Improving a nanobody against a KEOPS complex subunit

The target is a small protein from Methanothermobacter, a subunit of the KEOPS complex, and the sequence used here may be just one domain of it. The site spans a helical face, where hydrophobic and acidic side chains lie side by side, and the edge of a neighbouring strand.

Target sequence: MNPELQPQNRQKKMMISITIKAEYESREEAEIMKRALEPDNASFVESEIQGSEVRFTTEADSIGTALNTADDLIFSEMVVEKMMKPCDTD

The starting binder is a nanobody of 121 residues: EVQLVESGGGLVQPGGSLRLSCAASGFIFSGAPLAWYRQAPGKGRELVAGIRRSGTIYYADSVKGRFTISRDNAKNTLYLQMNSLRPEDTAVYYCAAWALDLDTGIIFVHWGQGTLVTVSS

Here is the predicted structure of the unmutated complex.
């Protein structure tokens, strides 16, 4: 068997992973949000969609770095969500 | 278990002031991004003000210069000081927190129950 396929055999460095789960009212909203944040996800951030939920995962070698990246993503989400809201016609 | 409990809403005349409080528990408050949102009757929920983990503060244009967001880490409490209130500020105000679960490494947004602010003569 190929022992190099085991993740533990590749390396022993410690990585901290933080995942932000954002639930939206519909899959359409989730897809819009995921697309809007993709240009900002170029380094060390992965995103995926499951139903109406978007998951943003960041990895770093320290909890502080991971939280700073998460803070930036949360702020970007706040700003994008505000711009996505439909006109209040009711 | 994460809990956010808003208080301080009520009826106030135009030009008046109110201070909203959000008591938090069940997560590491000092490291969490926090925000106030509001929802007026018949309208969608909108961001009013936010504090990043970094300490940077955001205000919606409609409230700049009138509202002040702040956090007291010793009391695990988020505040919104609302001055020069206008009828269009009438809404249910919600506090939100992006709480990290240390066991799983997952951040979820959590919401309080809301507190009603009515600005009317």
């Amino acid at each position: 068997m190929n022992p190099e396929l085991q993740p533990q055999n590749r390396q022993k460095k410690m990585m901290i992973s933080i995942t932000i789960k954002a639930e939206y009212e519909s899959r359409e909203e989730a897809e819009i949000m995921k697309r809007a944040l993709e240009p900002d996800n170029a380094s060390f951030v992965e995103s995926e969609i499951q139903g109406s939920e978007v998951r943003f995962t960041t990895e770093a070698d320290s909890i502080g770095t991971a939280l700073n990246t998460a803070d930036d993503l949360i702020f970007s989400e706040m700003v994008v969500e505000k711009m996505m809201k439909p006109c209040d016609t009711d | 278990e994460v809990q956010l409990v808003e208080s301080g809403g009520g009826l106030v005349q135009p030009g008046g002031s109110l201070r909203l409080s959000c008591a938090a528990s069940g997560f590491i408050f000092s490291g969490a991004p926090l925000a106030w949102y509001r929802q007026a009757p018949g309208k969608g929920r909108e961001l009013v003000a936010g504090i990043r983990r970094s300490g940077t503060i955001y205000y919606a244009d409609s409230v700049k210069g009138r509202f002040t967001i702040s956090r007291d880490n010793a009391k695990n409490t988020l505040y919104l000081q609302m001055n020069s209130l206008r009828p269009e500020d009438t809404a249910v105000y919600y506090c939100a927190a992006w709480a990290l679960d240390l066991d799983t490494g997952i951040i979820f947004v959590h919401w309080g129950q809301g507190t009603l602010v009515t600005v009317s003569s």

Residues are numbered sequentially along each chain, not by an antibody scheme. All structures and binding outcomes here are computed predictions, and none has been measured in an experiment.

In the starting model, the binder's CDR2 loop lies against the helix, with R52, R53 and S54 gathered around target D71, and Y58 resting on target F75. Binder P33 in CDR1, L47 in the framework and W98 in CDR3 together cover target I74 and M78. Further along CDR3, G105 and I107 form backbone hydrogen bonds with the strand at target T19 and K21. Each step is compared with the template, meaning the best design so far, which at first is the starting sequence.

The first step, R53G in CDR2, is predicted to be damaging. The arginine lies against target L67 and D71 and hydrogen bonds to target N68, while its backbone bonds to D71. With glycine, the binder cannot be placed with confidence. Losing the side chain and loosening the backbone could both contribute, and the template stays as it is.

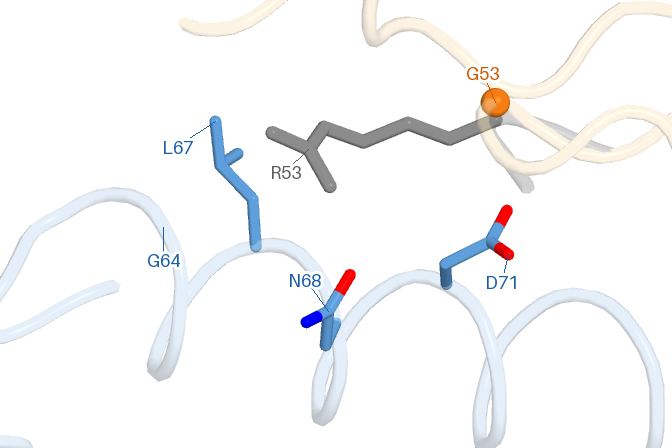
R53G is shown near target G64, L67, N68 and D71, with the old side chain gray, the new one orange and the target's residues blue. The close-ups each come from a single predicted structure, whose polar contacts are dashed; the text goes by what most predictions agree on, which may be fewer bonds.

P33I/R52H, which alters CDR1 and CDR2 together, is predicted to be severely damaging. In the template, the proline touches target I74, and the arginine forms salt bridges with target D71 and D72 while leaning on F75. The variant yields no reliable model of the complex, so its contacts are unknown and the harm cannot be assigned to either change. Neither is kept.

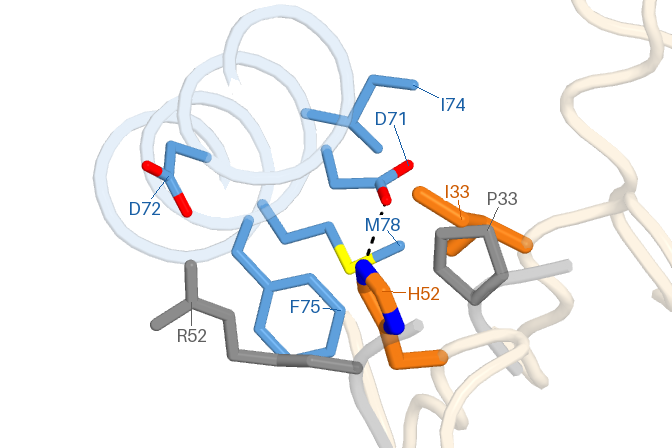
P33I/R52H is shown with target D71, D72, I74, F75 and M78.

For R52P, the prediction is a damaging change. Proline has no charge to offer target D71 and D72, and it also restricts the backbone and removes an amide hydrogen. It may therefore distort CDR2, although there is no dependable bound structure in which to check this. The template keeps R52.

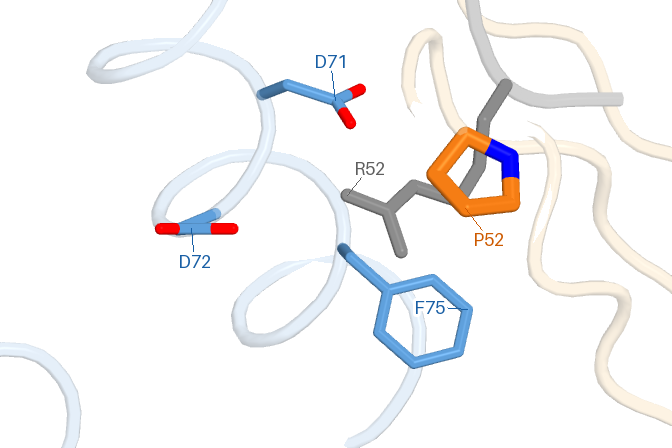
R52P appears beside target D71, D72 and F75.

Y58L, in CDR2, is predicted to be strongly advantageous. The tyrosine touches only target F75, whereas leucine settles among target F75, M78, V79 and K82. Elsewhere, binder Y37 gains a hydrogen bond and packing with target E81, and binder T56 reaches target F75, although binder I107 loses touch with target I74. The compact, branched side chain probably fits this hydrophobic part of the helix better than a long ring with a polar tip. A smaller residue can thus make broader contact. This variant becomes the template.

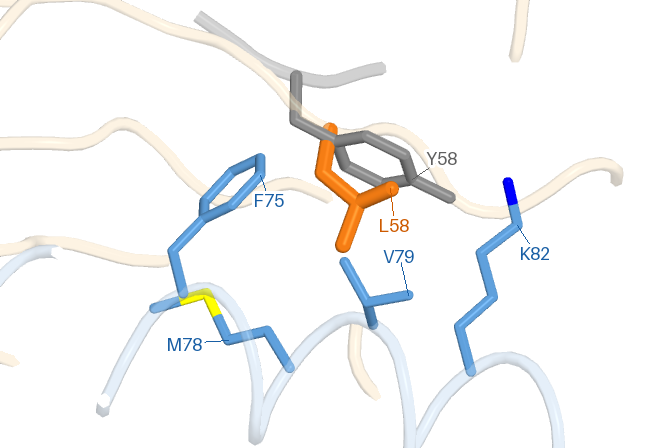
Y58L is shown with target F75, M78, V79 and K82.

On this template, R52H alone is predicted to be severely damaging. Histidine still touches target D71 and F75, but a hydrogen bond to target D72 replaces the salt bridges to D71 and D72. The neighbouring binder R53 shifts too, gaining a salt bridge to target D71 while losing its contact with target L67 and its hydrogen bonds involving backbone at target G64 and D71. The cost may come from the ring disturbing the loop as well as from the lost charge pairing. The change is dropped.

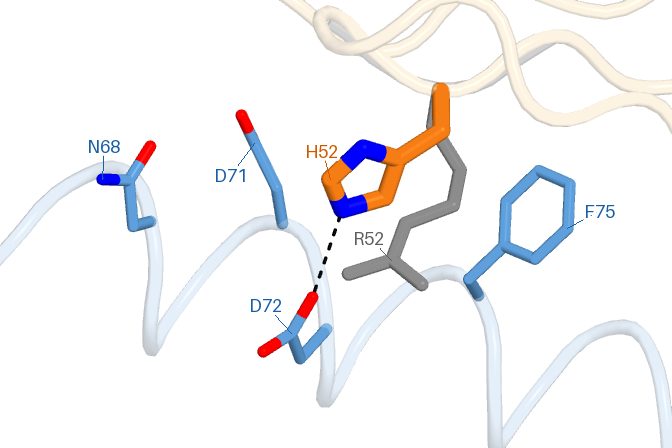
R52H is drawn with target N68, D71, D72 and F75.

Y59Q/G105F, spanning CDR2 and CDR3, is predicted to be tolerated, with no clear gain or loss. Both positions bond to the target through their backbones, 59 to target K82 and 105 to target T19, and those bonds survive the new side chains. The phenylalanine adds a contact with target I16, while binder R53 loses its bond to target G64 and binder T56 leaves target F75. A new contact need not improve the whole interface, and the template is unchanged.

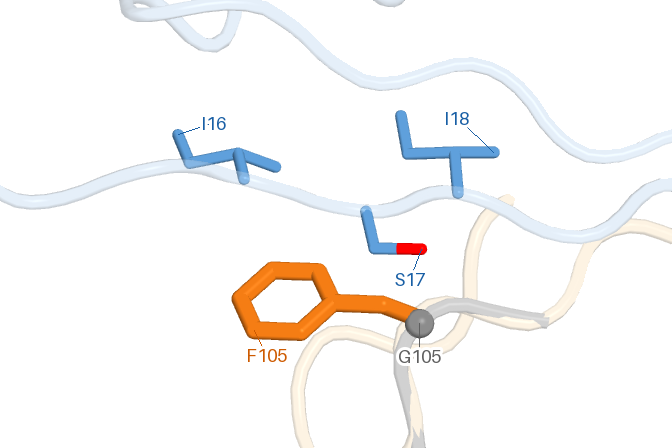
G105F is shown near target I16, S17 and I18.

The CDR3 pair W98F/L100W is predicted to be highly damaging. In the template, W98 rests on target I74 and M78, and L100 on target I18. The changes shrink one hydrophobic side chain and enlarge the other, and no trustworthy bound arrangement emerges. Shape may matter here beyond hydrophobic character, but the step does not show which change is responsible. Both are discarded.

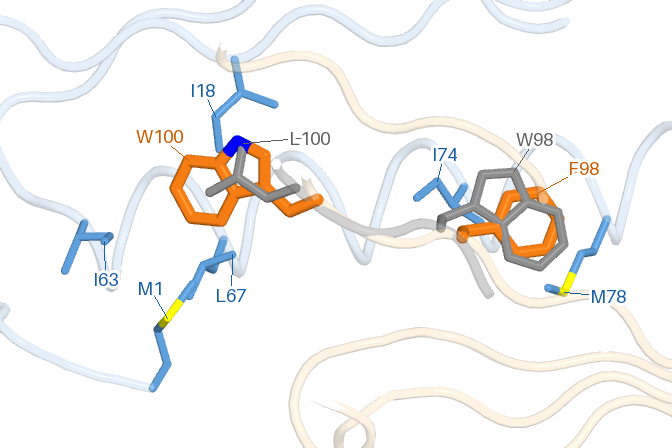
W98F/L100W appears with target M1, I18, I63, L67, I74 and M78.

P33V in CDR1 is predicted to be damaging. Valine keeps the proline's contacts with target D71 and I74 and adds target F75. However, binder R52 loses its packing and salt bridge with target D71, binder R53 takes up a salt bridge there, and binder Y37 no longer lies against target E81. A gained contact between binder F108 and target K21 does not make up the difference. Proline's compact ring may help seat the surrounding residues, and it stays.

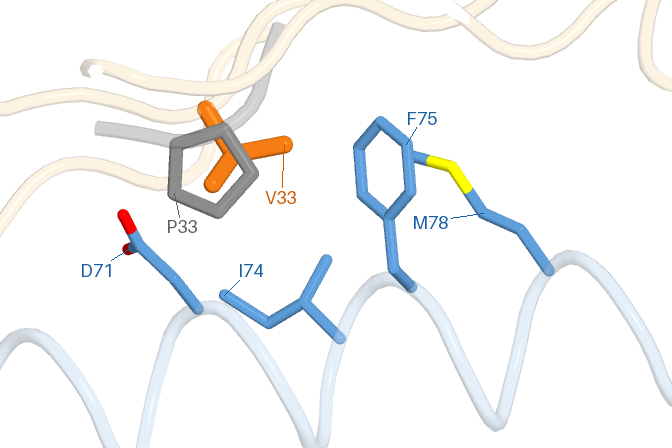
P33V is shown with target D71, I74, F75 and M78.

With R52F/R53Y, the predicted effect is severely damaging. Between them, these CDR2 arginines supply salt bridges to target D71 and D72, hydrogen bonds to target G64 and N68, and packing along the helix. The variant's position on the target is uncertain. Rigid, uncharged rings plausibly suit this acidic patch poorly, though their separate effects are unknown. The template retains both arginines.

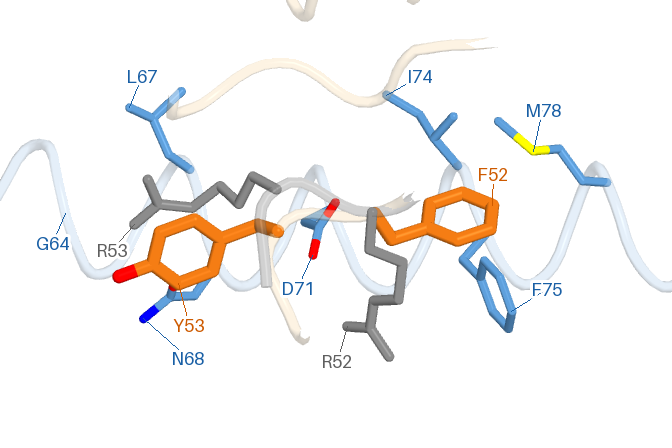
R52F/R53Y is laid onto the earlier design's pose, beside target G64, L67, N68, D71, I74, F75 and M78.

V109R, in CDR3, is predicted to be advantageous. Valine makes no lasting contact with the target, but arginine reaches far enough to form salt bridges with target E77 and E81 and a hydrogen bond to the backbone of target E23. Binder W98 and F108 gain contacts with target A22 and K21 respectively, and binder S54 gains a backbone bond to target D71, while binder R53 loses its bond to target G64. A long, positive side chain seems well matched to acids that a short one cannot reach. V109R joins Y58L in the template.

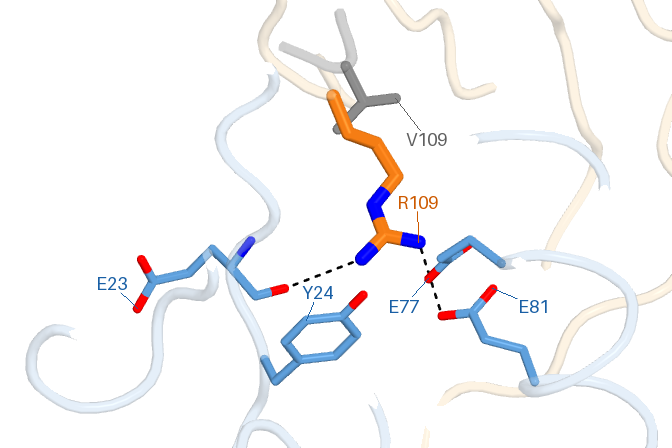
V109R is drawn with target E23, Y24, E77 and E81.

R53I is predicted to be tolerated, leaving the design about level with the template. Isoleucine gives up the contacts with target L67 and N68 but keeps the packing and backbone hydrogen bond at target D71. Binder P33 also slips away from D71. Set beside R53G on the earlier template, this suggests that position 53 benefits from a side chain but does not need a charge. The change is not carried forward.

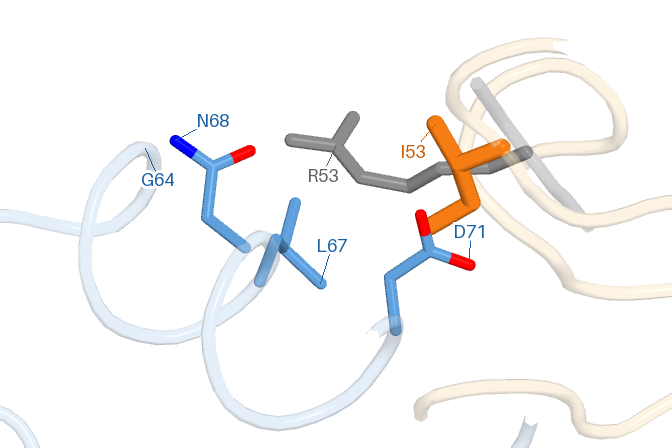
R53I appears near target G64, L67, N68 and D71.

The CDR1 change L34I is predicted to be neutral. Either side chain only grazes target M78, so little is altered at the position itself. Some nearby contacts fade, namely binder P33 with target D71, the packing of binder R52 on target D72, and the bond from binder R53 to target N68, with no evident cost. The template keeps L34.

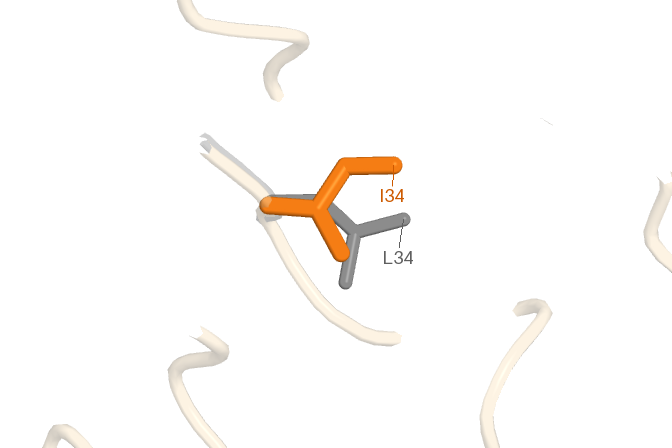
L34I is shown with no target residue close enough to be drawn.

G50K, in CDR2, is predicted to be highly damaging. The glycine sits just within reach of target M78, and the lysine variant gives no convincing complex. A likely reason is that a long, charged side chain has little room against this hydrophobic stretch of helix, even though acidic residues lie nearby. Glycine is retained.

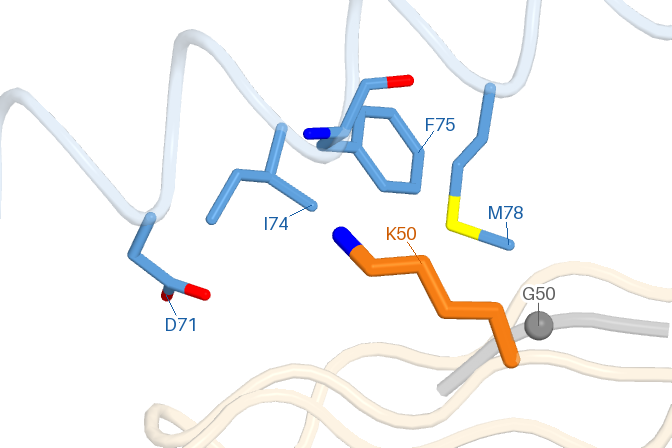
G50K is shown with target D71, I74, F75 and M78.

G31I/A35I, both in CDR1, is predicted to be advantageous. Where glycine has no stable contact, I31 meets target L67, and where alanine only brushes target M78, I35 packs against it. In the binder's framework, R45 gains a salt bridge to target E25 and L47 reaches target E81, while binder P33 and R52 lose packing on target D71 and D72 respectively. Both isoleucines appear to fill space beside hydrophobic target residues, though this step cannot divide the credit. The pair enters the template.

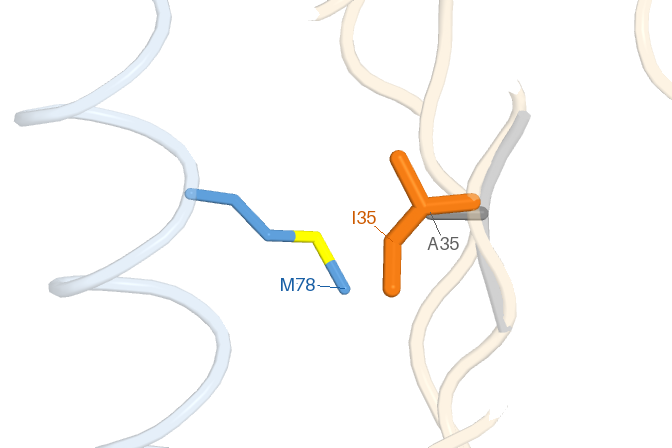
A35I is drawn beside target M78.

I35A/G50F, which restores the alanine and puts a ring at position 50, is predicted to be severely damaging. Alanine gives up the contact with target M78, while phenylalanine presses on target I74, F75 and M78, and binder W98 also meets M78. Meanwhile binder R45, E46 and L47 lose their contacts with target E25, P86 and E81 respectively. The ring may prop the framework away from the target, which would agree with G50K, but the loss of I35 could contribute too. The template stands.

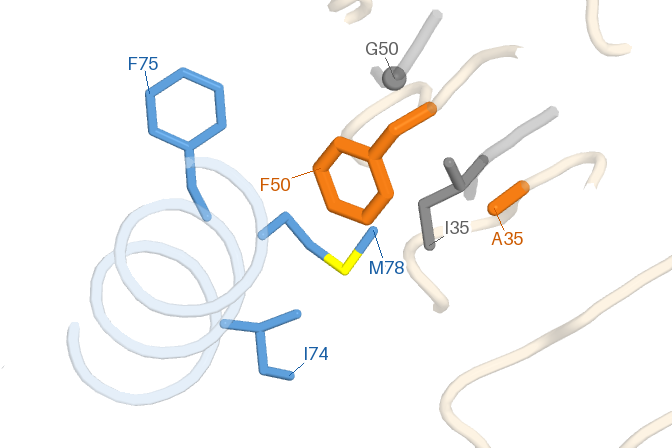
I35A/G50F appears with target I74, F75 and M78.

R52G/F108S, in CDR2 and CDR3, is predicted to be tolerated, with about the same result as the template. Serine still touches target K21, as phenylalanine does. Glycine only skims target D71, so the salt bridges to target D71 and D72 and the packing on F75 disappear, as does the backbone bond from binder S54 to D71. The contacts do not explain why this costs so little. The strengthened interface may depend less on R52, glycine may avoid strain that histidine or proline introduces, or F108S may compensate. Neither change is adopted.

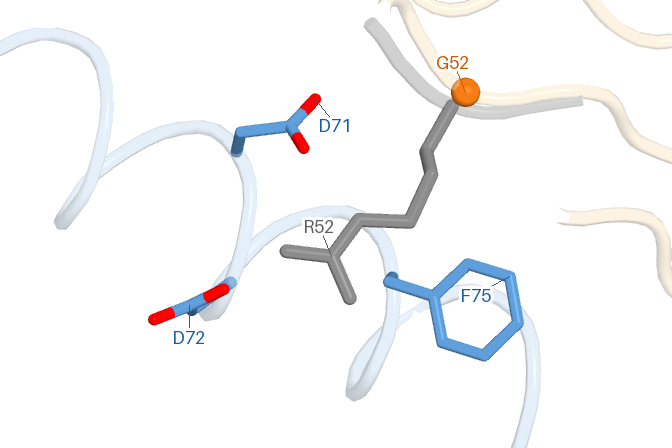
R52G is shown near target D71, D72 and F75.

The best design of the series carries G31I/A35I/Y58L/V109R. It is predicted to bind far better than the starting nanobody, and its interface is modelled with confidence.

Final sequence: EVQLVESGGGLVQPGGSLRLSCAASGFIFSIAPLIWYRQAPGKGRELVAGIRRSGTILYADSVKGRFTISRDNAKNTLYLQMNSLRPEDTAVYYCAAWALDLDTGIIFRHWGQGTLVTVSS

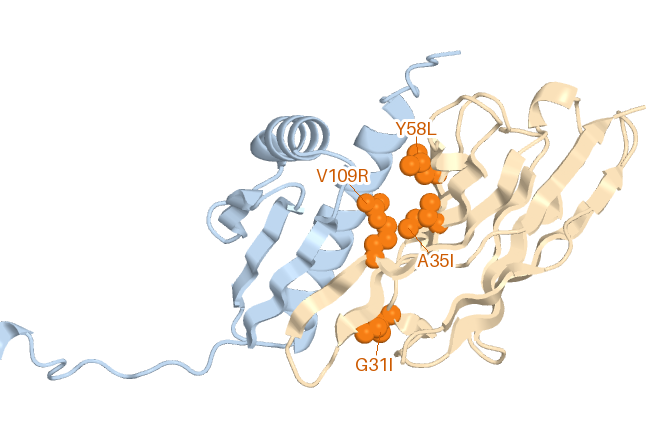
The whole final complex is shown with the target pale blue, the binder pale orange and the side chains that differ from the start as orange spheres.

Against this target, the predictions favor branched hydrophobic side chains along the helix. The clearest case is leucine at binder position 58, set among target F75, M78, V79 and K82. Isoleucines at binder 31 and 35, favored as a pair, extend that coverage to target L67 and reinforce it at M78. The predictions also favor a long, positive side chain at binder 109, where arginine pairs with target E77 and E81. Around these positions, binder W98 and I107 pack between helix and strand, the CDR3 backbone pairs with target T19 and K21, and framework Y37, R45 and D61 make polar contacts with target E81, E25 and K82 respectively.

Near target D71 and D72, arginine is the safest modelled choice at binder 52, although glycine is tolerated alongside F108S on the improved template, and binder 53 accepts arginine or isoleucine. The predictions disfavor histidine or proline at 52, glycine at 53, aromatic rings at both together, and the combined W98F/L100W change. They also favor keeping proline at binder 33 and glycine at 50, where bulkier residues can add local contacts while others are lost across the interface.